Target, flagellar protein FliT from Pseudomonadota: MNQIFANLNKLENQMQAAFSNQSWDEVEGVDDSINQYCRELMSLVDRGQVDEADAKQAMDNVMALYRSLIELLKSRKDQAGSQLKRLQSEKEAIRQYSRSTFCK

Starting binder, a 117-residue nanobody (VHH): QVQLQESGGGLVQPGGSLRLSCAASGFTSRIILLRWYRQAPGEEREFVAFIFSRTGSTNYADSVKGRFTISRDNGKNTLYLQMNSLKPEDTAVYFCVADARSSEPSWGQGTQVTVSS

Co-folded model of the target and the binder:
Amino acid sequence: MNQIFANLNKLENQMQAAFSNQSWDEVEGVDDSINQYCRELMSLVDRGQVDEADAKQAMDNVMALYRSLIELLKSRKDQAGSQLKRLQSEKEAIRQYSRSTFCK
Amino acid sequence: QVQLQESGGGLVQPGGSLRLSCAASGFTSRIILLRWYRQAPGEEREFVAFIFSRTGSTNYADSVKGRFTISRDNGKNTLYLQMNSLKPEDTAVYFCVADARSSEPSWGQGTQVTVSS
């Protein structure tokens, strides 16, 4: 069983809870962890050490979650612009990697 | 393509209750987040509540907290908004919004809620 996928799933659930509770310090910490695991996953893909379809699906899941979080921040107007910029930047990094790697 | 249809709006007296429903139809990708927004005449759209599909985690705008409850029926892809203790300030068109794995959110056409004596 590849632990990286299980860890990403747990972090996505943690992000949903942190965002719902408006626990912004926790959001930042979970965001850092998701970024680290996504970068590790990208490295595993580049080295051929993980199934590419599974990796793409995991990155697509992270991007979909982050798109939803970004929409929430935009529409609520109760968040500092730094949180919005942070989530946008990380989602864009994943998107750029996906486009260059999976020949979309 | 997801299509969302709200229902349950209407005219109600202050202090009354309404339950809004939002039914998803058509072919859908996995839904990540479901939301309710509202818009009063001449104002910008205002966040009301959201629910994450997988965890069921919810949040509410301060103006409705304690009075409104967002929920969903996992079996039917139906989103609900139970609105209690309604005030004239709650008068608006209410929209449901779905964020799926697709690239764009899906918006319903809206249902009018009018709170007036």
């Amino acid at each position: 069983m590849n632990q990286i996928f299980a860890n990403l799933n747990k972090l996505e659930n943690q992000m949903q809870a942190a965002f719902s509770n408006q626990s912004w310090d926790e959001v930042e910490g979970v965001d850092d962890s998701i970024n680290q695991y996504c970068r590790e996953l990208m490295s595993l893909v580049d080295r051929g050490q993980v199934d590419e379809a599974d990796a793409k699906q995991a990155m697509d899941n992270v991007m979909a979650l982050y798109r939803s979080l970004i929409e929430l921040l935009k529409s609520r107007k109760d968040q500092a612009g730094s949180q919005l910029k942070r989530l946008q930047s990380e989602k864009e990094a994943i998107r750029q990697y996906s486009r260059s790697t999976f020949c979309k | 393509q997801v299509q969302l249809q709200e229902s349950g709006g209407g005219l109600v007296q202050p202090g009354g209750s309404l339950r809004l429903s939002c039914a998803a139809s058509g072919f859908t990708s996995r839904i990540i987040l479901l939301r309710w927004y509202r818009q009063a005449p001449g104002e910008e759209r205002e966040f009301v509540a959201f629910i994450f599909s997988r965890t069921g985690s919810t949040n509410y705008a301060d103006s409705v907290k304690g009075r409104f409850t967002i929920s969903r029926d996992n079996g039917k892809n139906t989103l609900y908004l139970q609105m209690n203790s309604l005030k004239p300030e709650d008068t608006a068109v209410y929209f449901c919004v779905a964020d799926a794995r697709s690239s764009e959110p899906s918006w319903g056409q809206g249902t009018q809620v009018t709170v007036s004596s």

The site comprised two helical stretches of FliT, Asn9 to Ser20 and Gln57 to Ser75, and nearby loop residues such as Arg76. The binder met it with all three complementarity-determining regions (CDRs) and part of its framework. Residues are numbered sequentially along each chain, not by an antibody scheme. All structures and binding effects reported here were computed, and none was measured. Each step altered the parent, meaning the best design up to that point, and was compared with it.

Step 1 combined p.Leu33Arg in CDR1 with p.Phe52Leu in CDR2. The predicted hold on the target was far looser. In the parent, Leu33 lay against target Ser68 and Leu72, and Phe52 against target Gln16 and Leu69. The variant could not be placed reliably on FliT. A charge beside a leucine and the loss of an aromatic ring were both plausible causes, but this step did not separate them. The parent was retained.

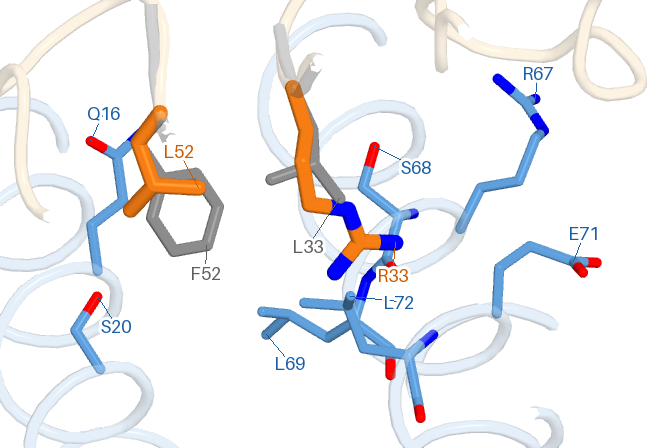
The p.Leu33Arg and p.Phe52Leu variant laid onto the parent's pose near target Gln16, Ser68, Leu69 and Leu72, with old side chains gray, new ones orange and target residues blue. These views use one predicted model apiece and draw its polar contacts as dashes; some don't hold up in repeat predictions, and the text doesn't count them.

In step 2, with p.Arg101Tyr and p.Ser103Gly in CDR3, predicted binding went up. Arg101 had hydrogen-bonded to target Asn61 and rested on Ala64, whereas Tyr101 packed against both. Gly103 made no persistent contact in this model, although the backbone of Ser103 had bonded to target Arg67. A flat ring may have covered the helix better than a flexible charged chain, and glycine may have relaxed the loop, but neither change was tested alone. Both were carried forward.

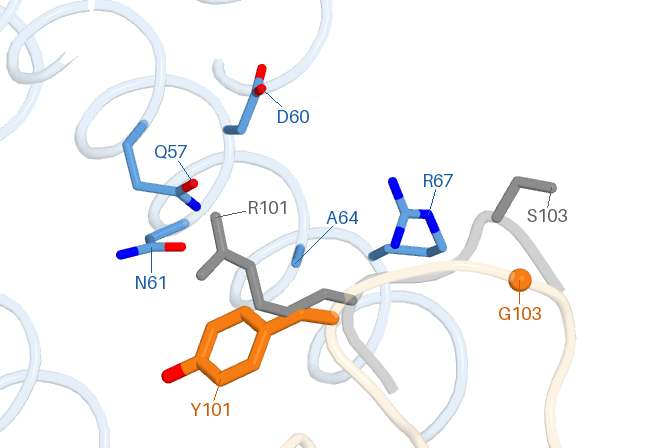
The p.Arg101Tyr and p.Ser103Gly changes beside target Asn61, Ala64 and Arg67.

Step 3 paired p.Phe50Val in CDR2 with p.Asp99Thr in CDR3, and the computed verdict was much worse. Binder Phe50 had spanned target Ser20 and Leu72, one on each helix, while Asp99 only grazed target Ser68. No dependable binding arrangement emerged. Valine was probably too short to bridge the helices, although a contribution from Thr99 could not be excluded. Both changes were discarded.

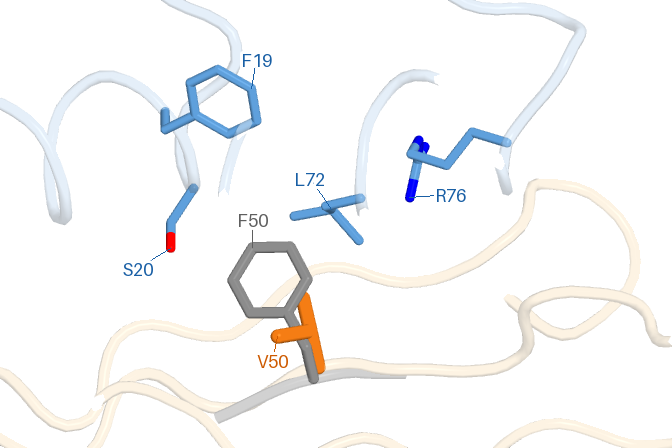
The p.Phe50Val change with target Phe19, Ser20, Leu72 and Arg76.

In step 4, p.Leu33Tyr made the binder stick less tightly in the prediction. Tyr33 preserved the leucine's packing on target Ser68 and Leu72 and added a hydrogen bond to the Ser68 backbone. Binder Phe52 also reached target Leu72. These added contacts did not explain the decline, and Leu33 was kept.

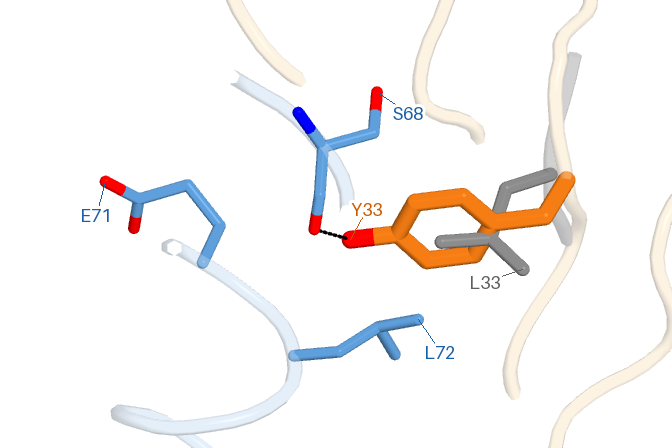
The p.Leu33Tyr change beside target Ser68, Glu71 and Leu72.

Step 5 introduced p.Phe52Met, and the modelled hold was looser. Met52 still lay on target Gln16 but no longer reached Leu69. Binder Leu33 lost its packing on target Leu72, Thr55 its hydrogen bond to target Gln16, and Glu44 its salt bridge to target Lys77. New contacts from binder Asp99 to target Ser68 and from the Gly103 backbone to target Arg67 did not compensate. The rigid ring may have supported its neighbours in a way that flexible methionine could not. The parent stood.

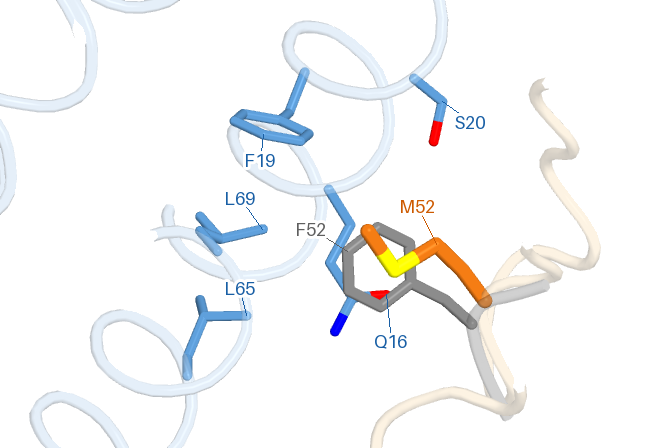
The p.Phe52Met change among target Gln16, Leu65 and Leu69.

With p.Arg35Tyr in CDR1 and p.Phe50His in step 6, predicted binding fell sharply. Arg35 had rested on target Leu72, whereas Tyr35 merely brushed Glu71. His50 retained the packing on target Ser20 and Leu72 and added a hydrogen bond to Ser20. Binder Asp99 gained a salt bridge to target Arg67, but the hydrogen bonds from binder Tyr37 to target Ser75 and from binder Asn59 to target Arg76 disappeared. Either reduced cover of Leu72 or a more polar ring beside it could have been responsible. Neither change was kept.

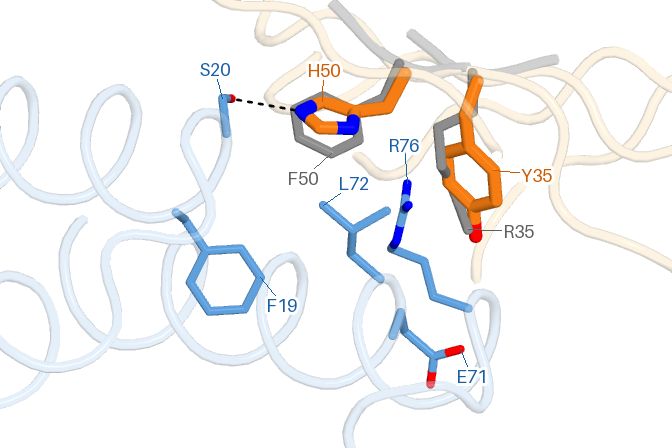
The p.Arg35Tyr and p.Phe50His changes near target Ser20, Glu71 and Leu72.

Step 7, p.Thr55Asp in CDR2 with p.Ala100Ser in CDR3, was predicted to be worse. Thr55 had packed on target Asn13 and Gln16 and hydrogen-bonded to Gln16, while Asp55 only skimmed these residues and Ala17. Ser100 formed a backbone hydrogen bond to target Arg67, which the alanine had scarcely reached. Binder Phe52, Ser57 and Asp99 gained contacts with target Phe19, Ser20 and Ser68, respectively, and the salt bridge from binder Glu44 was lost. Aspartate, which lacks threonine's methyl group and donor hydroxyl, was the likelier cause, though this was not isolated. The pair was dropped.

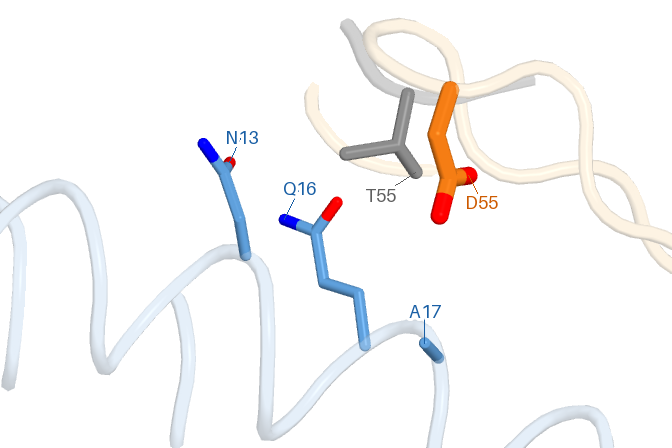
The p.Thr55Asp change beside target Asn13, Gln16 and Ala17.

In step 8, p.Thr58Leu in CDR2 made the modelled binder stick more tightly. Both threonine and leucine made only marginal contact with target Ser20, and neighbouring binder Asn59 lost its hydrogen bond to target Arg76. The contacts therefore offered no explanation, although an indirect effect on the shape of CDR2 was possible. Leu58 entered the parent.

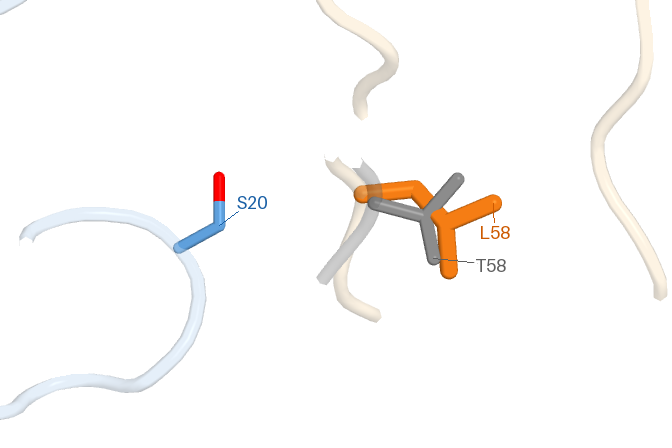
The p.Thr58Leu change near target Ser20.

Step 9 tested p.Arg30Asp in CDR1, and the computed hold was neither clearly tighter nor looser. Arg30 had just reached target Gln57, and Asp30 made no lasting contact. Tolerance of a charge reversal suggested that this peripheral position contributed little. Arg30 was retained.

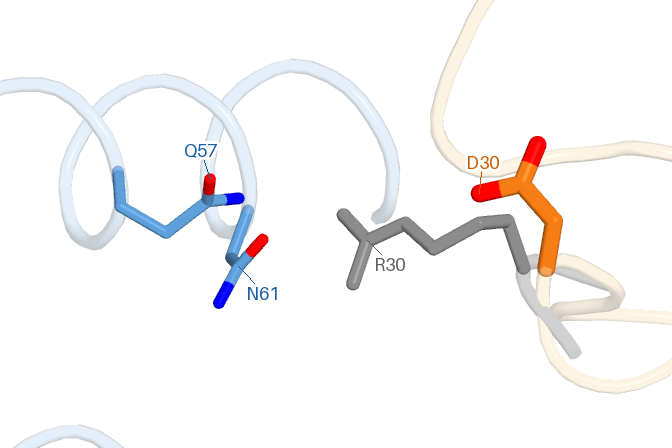
The p.Arg30Asp change with target Gln57 and Asn61.

With p.Gly103Leu in step 10, predicted binding went down. In the current parent, the Gly103 backbone hydrogen-bonded to target Arg67, and Leu103 did the same without adding any packing. Binder Tyr101 lost its own backbone bond to Arg67, and framework Phe47 came away from target Ser75. The bulkier residue may have restricted the CDR3 loop while offering nothing in return. Gly103 stayed.

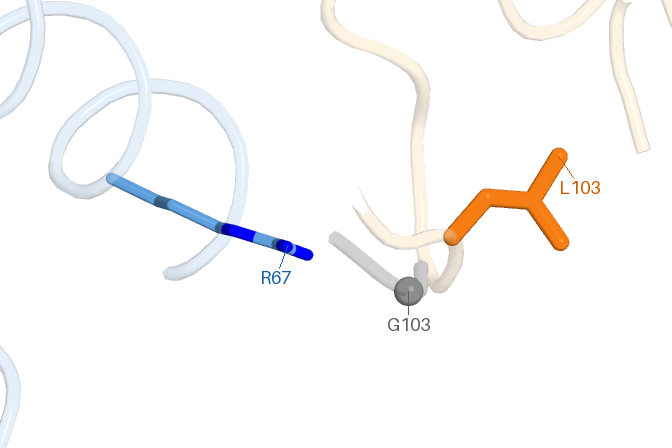
The p.Gly103Leu change beside target Arg67.

Step 11, p.Ile32Phe in CDR1, came out better in the prediction. Ile32 had packed only on target Ala64, whereas Phe32 extended across Ala64, Leu65 and Ser68. The other binder phenylalanines also made new contacts: Phe47 with target Leu72, Phe50 with Phe19, and Phe52 with Leu65 in place of Leu69. Binder Leu33 withdrew from its packing on target Ser68 and Leu72. The small side chains of Ala64 and Ser68 probably left room for a ring to lie along the helix and cover Leu65. Phe32 was carried forward.

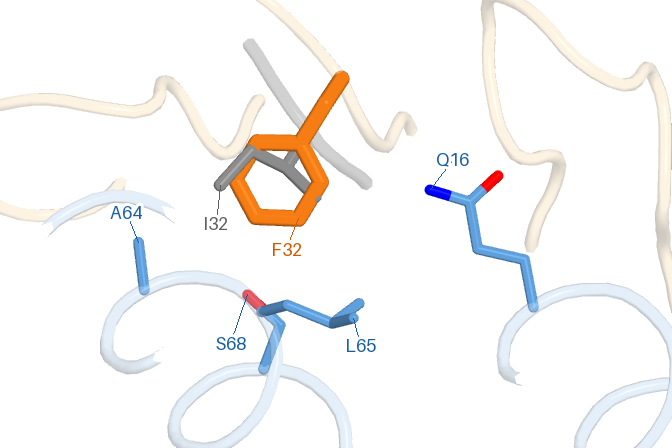
The p.Ile32Phe change with target Gln16, Ala64, Leu65 and Ser68.

In step 12, p.Leu33Gln left the binder sticking less tightly, as modelled. Leu33 by now touched target Ser68 and Leu72 only lightly. Gln33 hydrogen-bonded to Ser68, while binder Asp99 lost its bond to that residue, and binder Arg54 gained one to target Asn9. Ser68 thus appeared merely to have exchanged partners. As with tyrosine, a polar group here brought no net benefit, suggesting that a compact nonpolar residue suited the space. Leu33 remained.

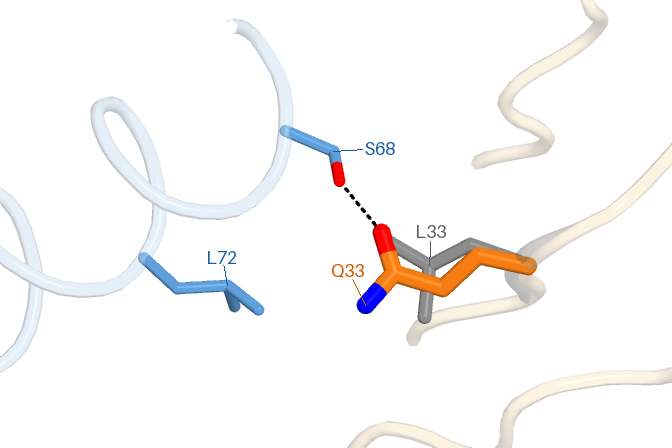
The p.Leu33Gln change beside target Ser68 and Leu72.

Step 13 introduced p.Phe50Glu, and the predicted hold was far looser. Phe50 had covered target Phe19, Ser20 and Leu72, and with Glu50 the complex had no trustworthy arrangement. Burying a carboxylate against this largely nonpolar patch would be expected to be costly. This single change supported the need for a large hydrophobic residue that the valine and histidine variants had suggested. It was discarded.

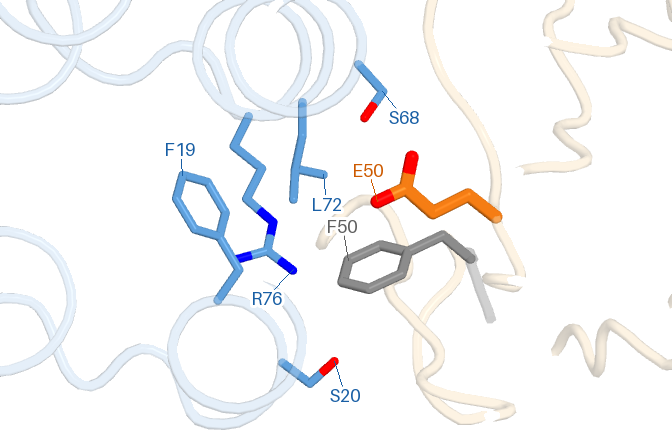
The p.Phe50Glu change among target Phe19, Ser20 and Leu72.

When p.Leu33Arg and p.Arg35Tyr were combined in step 14, computed binding dropped steeply. In the parent, Leu33 sat lightly by target Ser68 and Leu72, and Arg35 both packed on Leu72 and formed a salt bridge with target Glu71. The variant bound in a different pose, with Arg33 hydrogen-bonded to the backbone of target Ala93 and Tyr35 glancing off target Tyr97. Losing the salt bridge, crowding the site with a long charged chain, or both may have displaced it. The parent was unchanged.

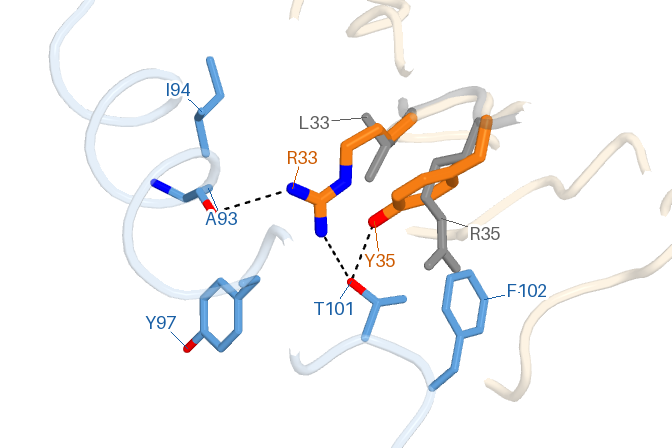
The p.Leu33Arg and p.Arg35Tyr changes near target Ala93, Ile94 and Tyr97, with the parent laid onto the variant's pose.

Step 15 made p.Phe52Leu alone, and the predicted result was much worse. Phe52 had linked target Gln16 and Leu65, but Leu52 reached only Gln16. Binder Thr55 lost its packing on target Asn13 and its hydrogen bond to Gln16. A new bond from binder Tyr101 to Gln16 and packing of Asp99 on target Ser68 did not offset this. Like methionine, leucine failed to span the helices, implying that hydrophobicity was insufficient without the ring's breadth. Phe52 was kept.

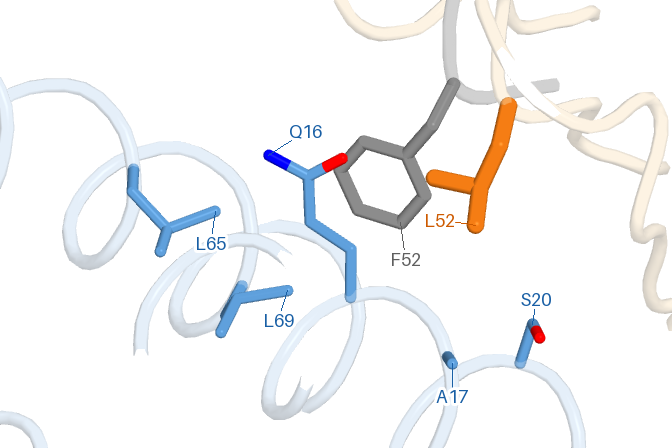
The p.Phe52Leu change with target Gln16, Leu65 and Leu69.

In step 16, p.Phe32Pro with p.Thr55Tyr made the binder stick far less tightly in the prediction. Phe32 had covered target Ala64, Leu65 and Ser68, and Thr55 had engaged target Asn13 and Gln16. The variant did not settle convincingly on FliT. Proline removed the ring and may have distorted CDR1, while tyrosine may have been too large for the threonine's place, but their effects were not separable. Both were dropped.

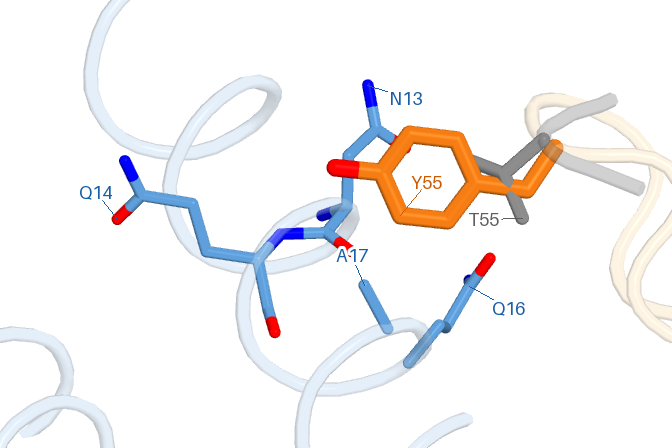
The p.Thr55Tyr change beside target Asn13, Gln16 and Ala17.

The best design was that of step 11, carrying p.Ile32Phe, p.Thr58Leu, p.Arg101Tyr and p.Ser103Gly. It was predicted to bind far better than the starting nanobody, and its interface was modelled with confidence.

Final binder: QVQLQESGGGLVQPGGSLRLSCAASGFTSRIFLLRWYRQAPGEEREFVAFIFSRTGSLNYADSVKGRFTISRDNGKNTLYLQMNSLKPEDTAVYFCVADAYSGEPSWGQGTQVTVSS

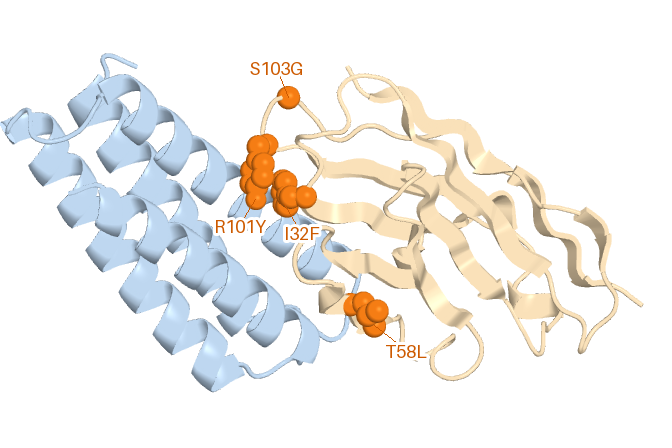
The whole final complex, with the target pale blue, the binder pale orange and the side chains that differ from the start as orange spheres.

Overall, the predictions favored an aromatic core laid across both FliT helices: binder Phe32 on target Ala64, Leu65 and Ser68, Phe50 on target Phe19, Ser20 and Leu72, and Phe52 on target Gln16 and Leu65. Framework Phe47 and Tyr37, which were never varied, continued the interface toward target Ser75. Around this core, the favored binder had Arg35 paired with target Glu71, a small hydrogen-bonding Thr55 at target Asn13 and Gln16, and Tyr101 on target Asn61, although these residues were only tested in paired changes. Its CDR3 held target Arg67 through the Gly103 backbone, a Glu104 salt bridge and Pro105 packing. Leucine was preferred at binder position 33 and, for unclear reasons, at 58, while position 30 tolerated charge reversal. The predictions disfavored smaller or polar residues at binder position 50, non-aromatic ones at 52, polar or charged ones at 33 and leucine in place of Gly103, and an added hydrogen bond was not by itself a sign of improvement.